A leucine set in a helix, with a glutamate and an arginine close beside it, marks this binding site on a bacterial HTH gntR-type domain-containing protein. All structures and outcomes here are computed rather than measured, with each effect drawn from a comparison of predicted interfaces.

The target sequence is: MLLLDHKSRLPIYTQLYQEILRLSALGAMVPGEQLPSVRALAQELGVNPNTVQKAYQLLEHDGYICSVPGKGSFLCDMGDEAAKKKREAEQALEHAIRSALENAVSPDEIRALVERILTGGEAT

The starting design, a 77-residue minibinder, is: SLAERRDRAIAIMAEHLGDPEKGEAAIREGEASSNPNEREYASTLRQIRSGEGLSASDRLLAFFRLRMSMVAILEQQ

Predicted structure:
């Protein structure tokens, strides 16, 4: 496959990440449009689906795409600063919850902490 | 180098997508070519420019196809 450089120090999924952004800049996608499935893109490019999955994960981590469970991945609306900030905050919350679970904080403790913050945060 | 051919491919695609006359000329030349990569590029460019019947996901796939065919053409230099 000629598109991806196996001799580069950049991982293949990083190169794919960059290619998706380059093509988006050429008008390949508009905000809110659905990306191809991991399998469809992997088939088109002749690459391992795991490589495409990692590229999509990196794009999502960096805020360029948004995954909707059961619906797929979509190009984020880069012109709406409030929506971007909301997505960043939601991702940070998800990561914190996963970290807490990995460090023996129970689901019930997480629920109690969230409730305390939502009610206690209004106390100044 | 491969990196230079990849960058040049993007610049050529941008020109053909952004300039109606150059895009049409590239389609005509590629459709008449004996080179399968040039025919694939032309067919894909026509598909993208017409826009009809392409879902959003199919559009990105078509842009990747356009990209790969141009890189293949430049590799054959």
């Amino acid at each position: 496959m000629l598109l991806l450089d196996h001799k580069s120090r950049l991982p293949i999924y990083t190169q794919l990440y960059q290619e998706i952004l380059r093509l988006s800049a050429l008008g390949a996608m508009v905000p809110g449009e659905q990306l191809p499935s991991v399998r469809a893109l992997a088939q088109e490019l002749g690459v391992n689906p795991n490589t495409v999955q990692k590229a999509y994960q990196l794009l999502e981590h960096d805020g360029y795409i948004c995954s909707v469970p059961g619906k797929g991945s979509f190009l984020c609306d880069m012109g709406d600063e409030a929506a971007k900030k909301k997505r960043e905050a939601e991702q940070a919350l998800e990561h914190a919850i996963r970290s807490a679970l990995e460090n023996a904080v129970s689901p019930d403790e997480i629920r109690a902490l969230v409730e305390r913050i939502l009610t206690g945060g209004e106390a100044t | 180098s491969l990196a230079e051919r990849r960058d040049r491919a993007i610049a050529i695609m941008a020109e053909h997508l952004g300039d109606p006359e150059k895009g049409e000329a590239a389609i005509r030349e590629g459709e008449a070519s004996s080179n399968p990569n040039e025919r694939e590029y032309a067919s894909t460019l026509r598909q993208i420019r017409s826009g009809e019947g392409l879902s959003a996901s199919d559009r990105l796939l078509a842009f990747f196809r356009l990209r790969m065919s141009m890189v293949a053409i430049l590799e054959q230099q």

That leucine is target Leu23. The binder lays its fourth helix across it, while its first helix reaches target Leu26 and the target's N-terminal loop. Each trial edits the parent sequence, meaning the best binder so far, and is judged against it.

Trial 1 puts proline in place of Arg59, and predicted binding is much weaker. Arg59, on the fourth helix, hydrogen-bonds to the backbone of target Gly27 and rests against Ala28. The variant cannot be placed reliably on the target. Proline cannot donate that hydrogen bond, and it may also distort the helix.

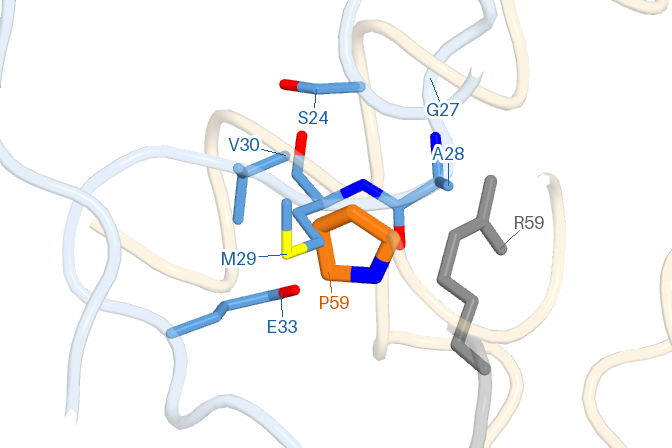
Proline (new, orange) in place of Arg59 (old, gray), overlaid on the parent pose near target Gly27, Ala28 and Glu33 (blue). Here and below, any dashes link polar atoms that lie close in one sampled model; only those that persist from model to model count as bonds in the text.

Trial 2, with glutamate in place of Arg59, scores far below the parent sequence. Again no dependable binding arrangement emerges. Glutamate is comfortable in helices, so the two results together suggest that arginine's own chemistry matters: a positive hydrogen-bond donor suits a target loop that offers backbone oxygens and the acidic Glu33.

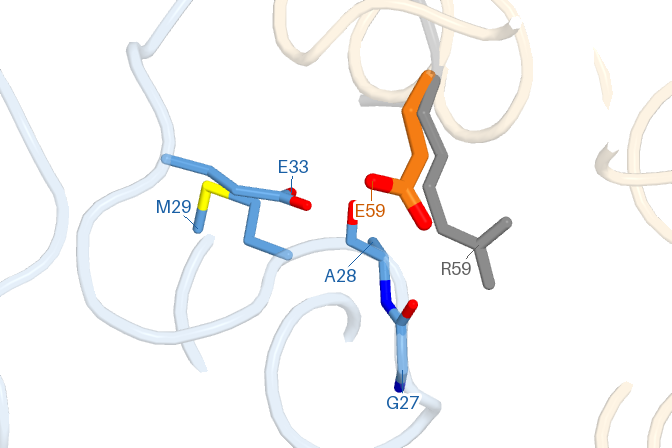
Glutamate in place of Arg59, overlaid on the parent pose beside target Gly27, Ala28, Met29 and Glu33.

In trial 3, phenylalanine in place of Leu60 is predicted to be beneficial. The leucine touches target Leu23, Met29 and Pro36. The ring keeps Met29 and Pro36 and trades Leu23 for Ile20 and Ala28, while binder Ile10 gains contact with target Arg22. The larger side chain plausibly fills this nonpolar hollow more fully. Phe60 is carried forward.

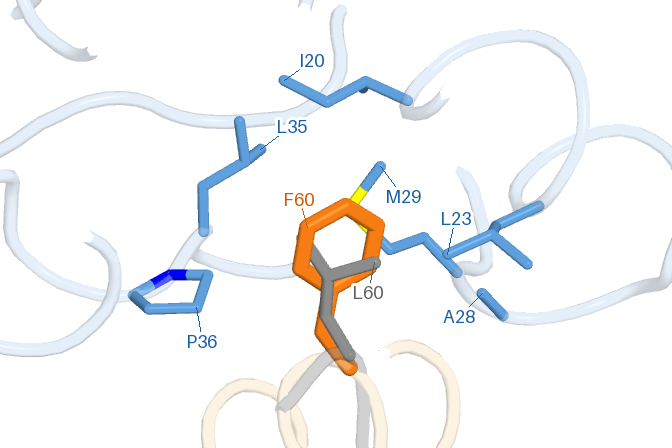
Phenylalanine in place of Leu60, among target Ile20, Leu23, Ala28, Met29 and Pro36.

Trial 4 tests tyrosine in place of Arg6, and the predicted effect is negative. From the first helix, arginine hydrogen-bonds to the backbone of target Leu2 and Leu3 and lies along Leu3, Leu4 and Asp5. Tyrosine keeps only the interactions with Leu3, and contacts on the binder's fourth helix also change. A stiff ring probably follows this loop less well than a long, flexible side chain.

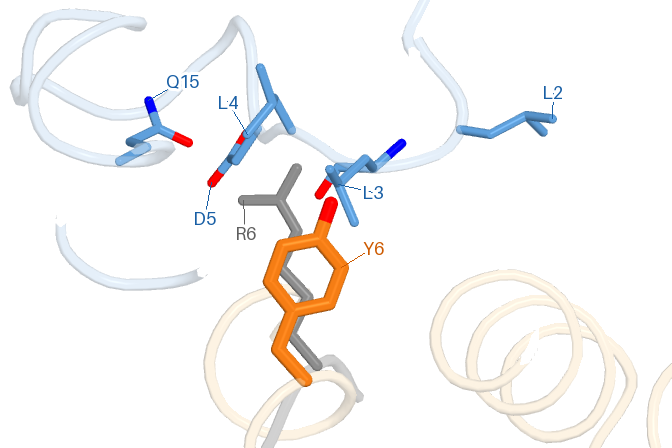
Tyrosine in place of Arg6, with target Leu2 through Asp5 and Gln15.

Trial 5 combines leucine in place of Arg67 with lysine in place of Met68, and the result is expected to be a stronger binder. Arg67 forms a salt bridge with target Glu19 but sits near the like charge of Arg22. Leucine gives up both while still touching target Leu3 and Leu23. At position 68, methionine leans on target Leu3, Glu44 and Leu45. Lysine loses Leu45, keeps Leu3, and engages Glu44 through a salt bridge and a hydrogen bond to its backbone. The first helix adjusts too, with binder Arg6 gaining a hydrogen bond to target Gln15. Relief of repulsion and the new charge pair could each help, but their shares cannot be separated. Both edits join the parent sequence.

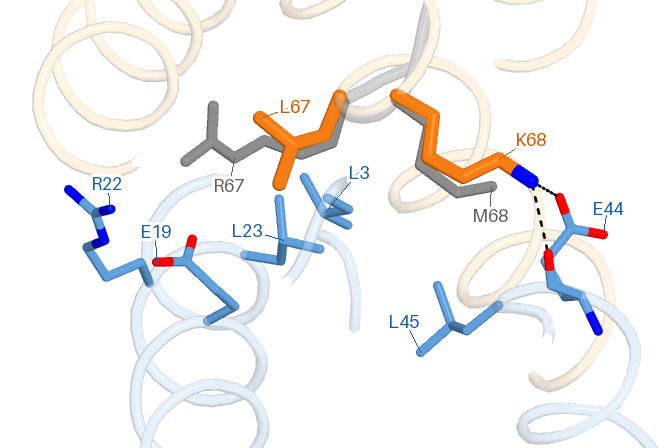
Leucine in place of Arg67 and lysine in place of Met68, with target Leu3, Glu19, Arg22, Leu23 and Glu44.

With alanine in place of Arg6 and tyrosine in place of Val71, trial 6 scores far below the parent sequence. By now Arg6 has a salt bridge with target Glu19 as well as hydrogen bonds to Gln15 and the Leu3 backbone, whereas alanine hardly reaches the target. Tyr71 adds target Leu2 to valine's contact with Leu3, but binder Lys68 loses its hold on target Leu3 and Glu44. The lost polar interactions are a likely cause, though either edit could contribute.

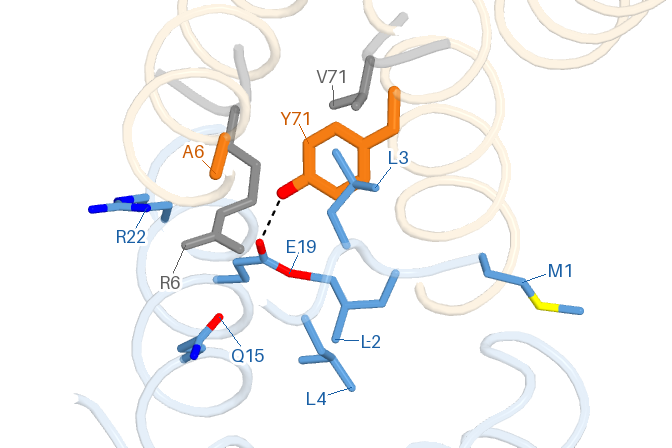
Alanine in place of Arg6 and tyrosine in place of Val71, near target Leu2, Leu3, Gln15 and Glu19.

Trial 7 introduces histidine in place of Phe63, which is predicted to be neutral. Phenylalanine covers target Leu23, Leu26, Gly27 and Ala28. Histidine retains Leu23 and Ala28, and binder Leu67 slips off target Leu23. A smaller, more polar ring apparently suffices here, but the parent sequence keeps Phe63.

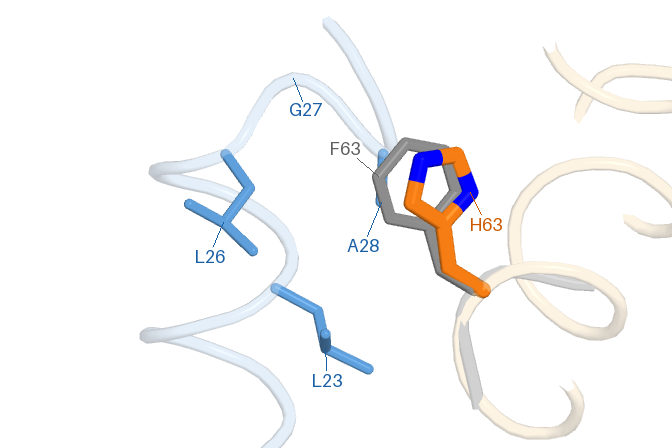
Histidine in place of Phe63, beside target Leu23, Leu26, Gly27 and Ala28.

Trial 8 pairs arginine in place of Phe63 with alanine in place of Phe64, and predicted binding is far weaker. In the parent sequence, Phe64 sits in a pocket lined by target Leu3, Leu16, Glu19, Ile20, Leu23, Leu41 and Leu45. The variant's placement is too uncertain for its contacts to be read. Alanine would presumably leave the pocket empty, although the new charge at position 63 may also cost something.

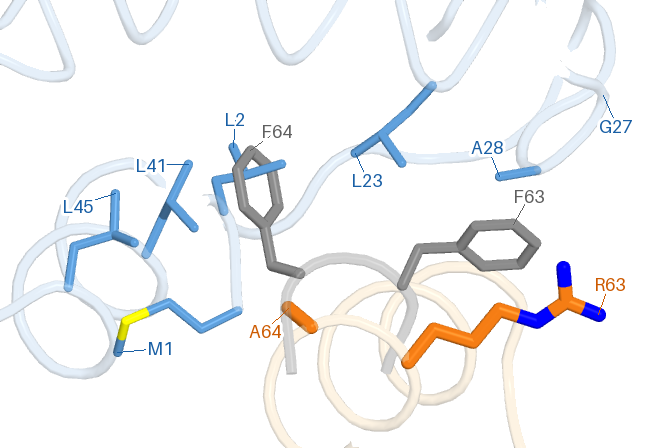
Arginine in place of Phe63 and alanine in place of Phe64, with target Leu23, Ala28, Leu41 and Leu45.

In trial 9, glutamine in place of Phe64 is predicted to be strongly deleterious. Glutamine gives up the pocket contacts and instead hydrogen-bonds to the backbone of target Met1. Binder Phe60 picks up target Leu23 and Leu41, but the first helix loses part of its grip on the target's N-terminal loop. This edit isolates position 64, and it suggests that a polar amide is a poor match for such an oily pocket.

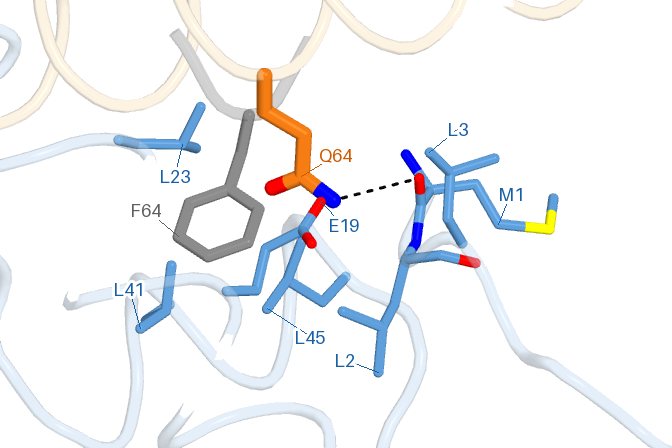
Glutamine in place of Phe64, with target Met1, Leu3, Leu23, Leu41 and Leu45.

Trial 10 has methionine in place of Phe64 and tryptophan in place of Arg65, and is expected to be a much weaker binder. The edits remove both the ring in the pocket and Arg65's salt bridge with target Glu44, and no trustworthy pose results. Being nonpolar may not be enough at position 64, but the bulky tryptophan could equally be responsible.

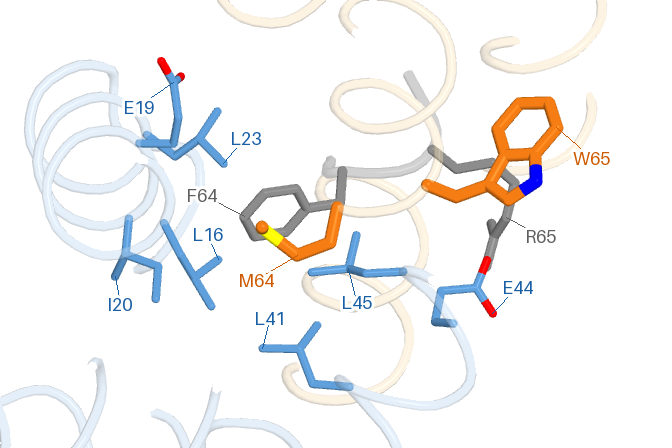
Methionine in place of Phe64 and tryptophan in place of Arg65, near target Leu16, Ile20, Leu41 and Glu44.

Trial 11 puts valine in place of Ile27, and predicted binding is about the same. This position lies on the binder's second helix, where neither side chain makes lasting contact with the target, so little change is unsurprising. Ile27 stays.

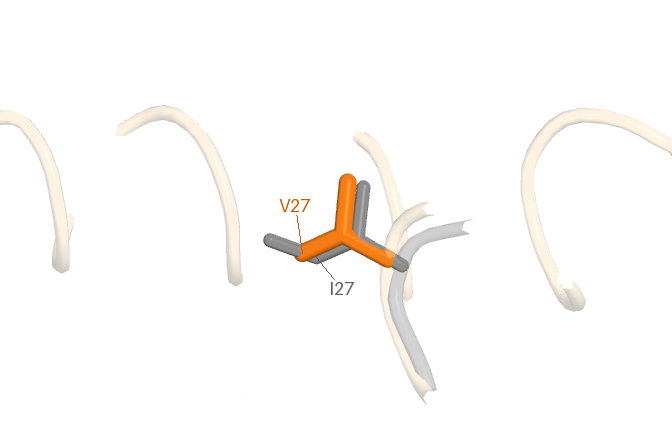
Valine in place of Ile27, with no target residue near enough to draw.

Lysine in place of Arg6 and arginine in place of Gln47 make up trial 12, which scores about level with the parent sequence. Lysine preserves the hydrogen bond to the target's Leu3 backbone and the salt bridge with Glu19, though not the bond to Gln15. Position 47, on the third helix, has no consistent target contact before or after. Another long, positive side chain thus seems able to stand in for Arg6. Neither edit is kept.

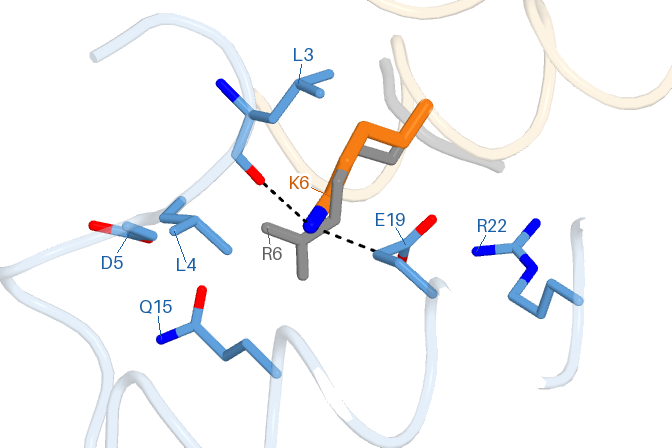
Lysine in place of Arg6, with target Leu3, Gln15, Glu19 and Arg22.

For trial 13, leucine in place of Ala72, the predicted effect is strongly negative. Alanine nestles against target Met1, whereas leucine finds no stable contact. The binder shifts on the target, and its Phe64 loses touch with target Leu3. The original arrangement may lack room for a larger side chain, though the contacts do not show a clash directly.

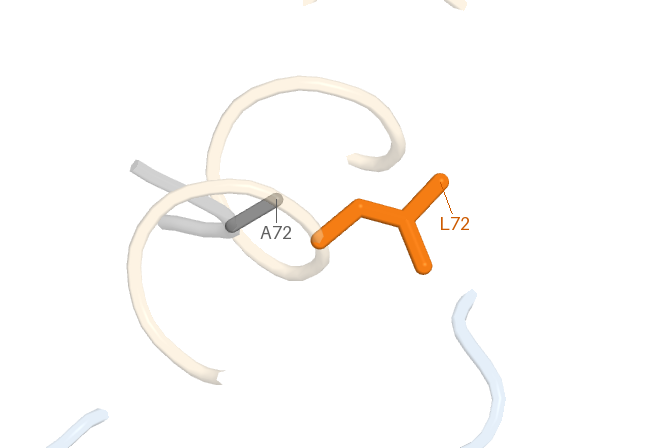
Leucine in place of Ala72, with the parent binder overlaid on the new pose and no target residue near enough to draw.

Trial 14 tests tyrosine in place of Met13, and predicted binding is much weaker. Methionine rests on target Leu26, while tyrosine only grazes Leu23 and Leu26. Along the same helix, binder Leu17 loses target Leu26, and binder Leu2 and Arg6 no longer pack against target Leu3. The rigid ring probably disturbs the seating of the whole first helix.

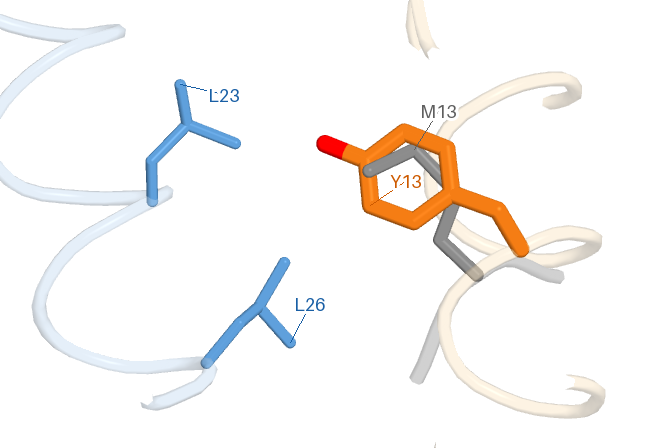
Tyrosine in place of Met13, beside target Leu23 and Leu26.

In trial 15, asparagine in place of Leu61 and glutamine in place of Arg65 are together predicted to be highly deleterious. Leu61 spans target Pro36, Ala40, Leu41 and Glu44, of which asparagine keeps only Glu44. Gln65 merely brushes that glutamate, so arginine's salt bridge is gone. Nonpolar packing and a charge pair disappear at once, and either loss could explain the result.

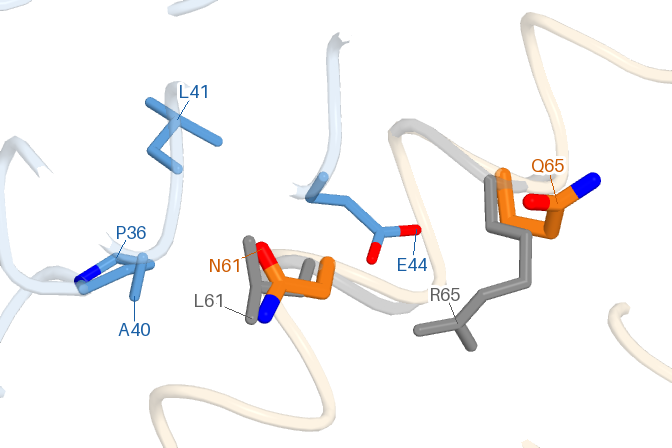
Asparagine in place of Leu61 and glutamine in place of Arg65, with target Pro36, Ala40, Leu41 and Glu44.

Trial 16 brings glutamine in place of Ser57 and isoleucine in place of Phe60, and the predicted effect is neutral. Serine hydrogen-bonds to the backbone of target Gln34 and Leu35, glutamine bonds to Gln34, and both touch Pro36. Isoleucine keeps target Met29 and Pro36 and exchanges Ile20 and Ala28 for Leu35. The edits may each be harmless or may offset one another, and neither is carried forward.

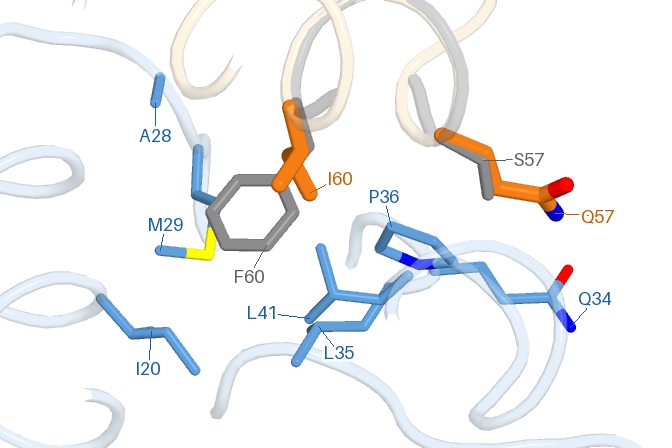
Glutamine in place of Ser57 and isoleucine in place of Phe60, near target Met29, Gln34, Leu35 and Pro36.

The best design overall is the one from trial 5, carrying Phe60, Leu67 and Lys68. It scores far above the starting design, and its interface is predicted with confidence.

Its sequence is: SLAERRDRAIAIMAEHLGDPEKGEAAIREGEASSNPNEREYASTLRQIRSGEGLSASDRFLAFFRLLKSMVAILEQQ

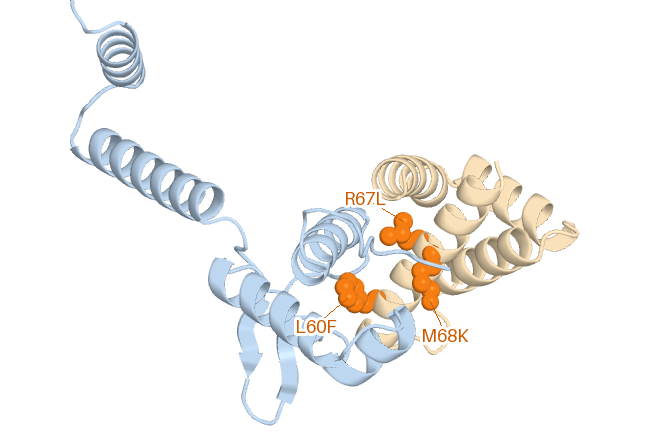
The final complex, with the target pale blue, the binder pale orange and side chains that differ from the start as orange spheres.

Against this target, the predictions favor a nonpolar face on the binder's fourth helix. Phe64 fills the leucine-rich pocket, with Leu61 and Leu67 on either side, though those two were edited only in pairs. At position 60 phenylalanine is preferred to leucine, and position 63 accepts either phenylalanine or histidine.

Around that face, the favored design places positive side chains by the target's glutamates: binder Arg59 by Glu33, binder Arg65 and Lys68 by Glu44, and arginine or apparently lysine at position 6 by Glu19 and the N-terminal loop. The predictions argue against proline or an acid at position 59, a polar side chain at 64, tyrosine at 6 or 13, extra bulk at 72, and swapping both Leu61 and Arg65 for neutral amides.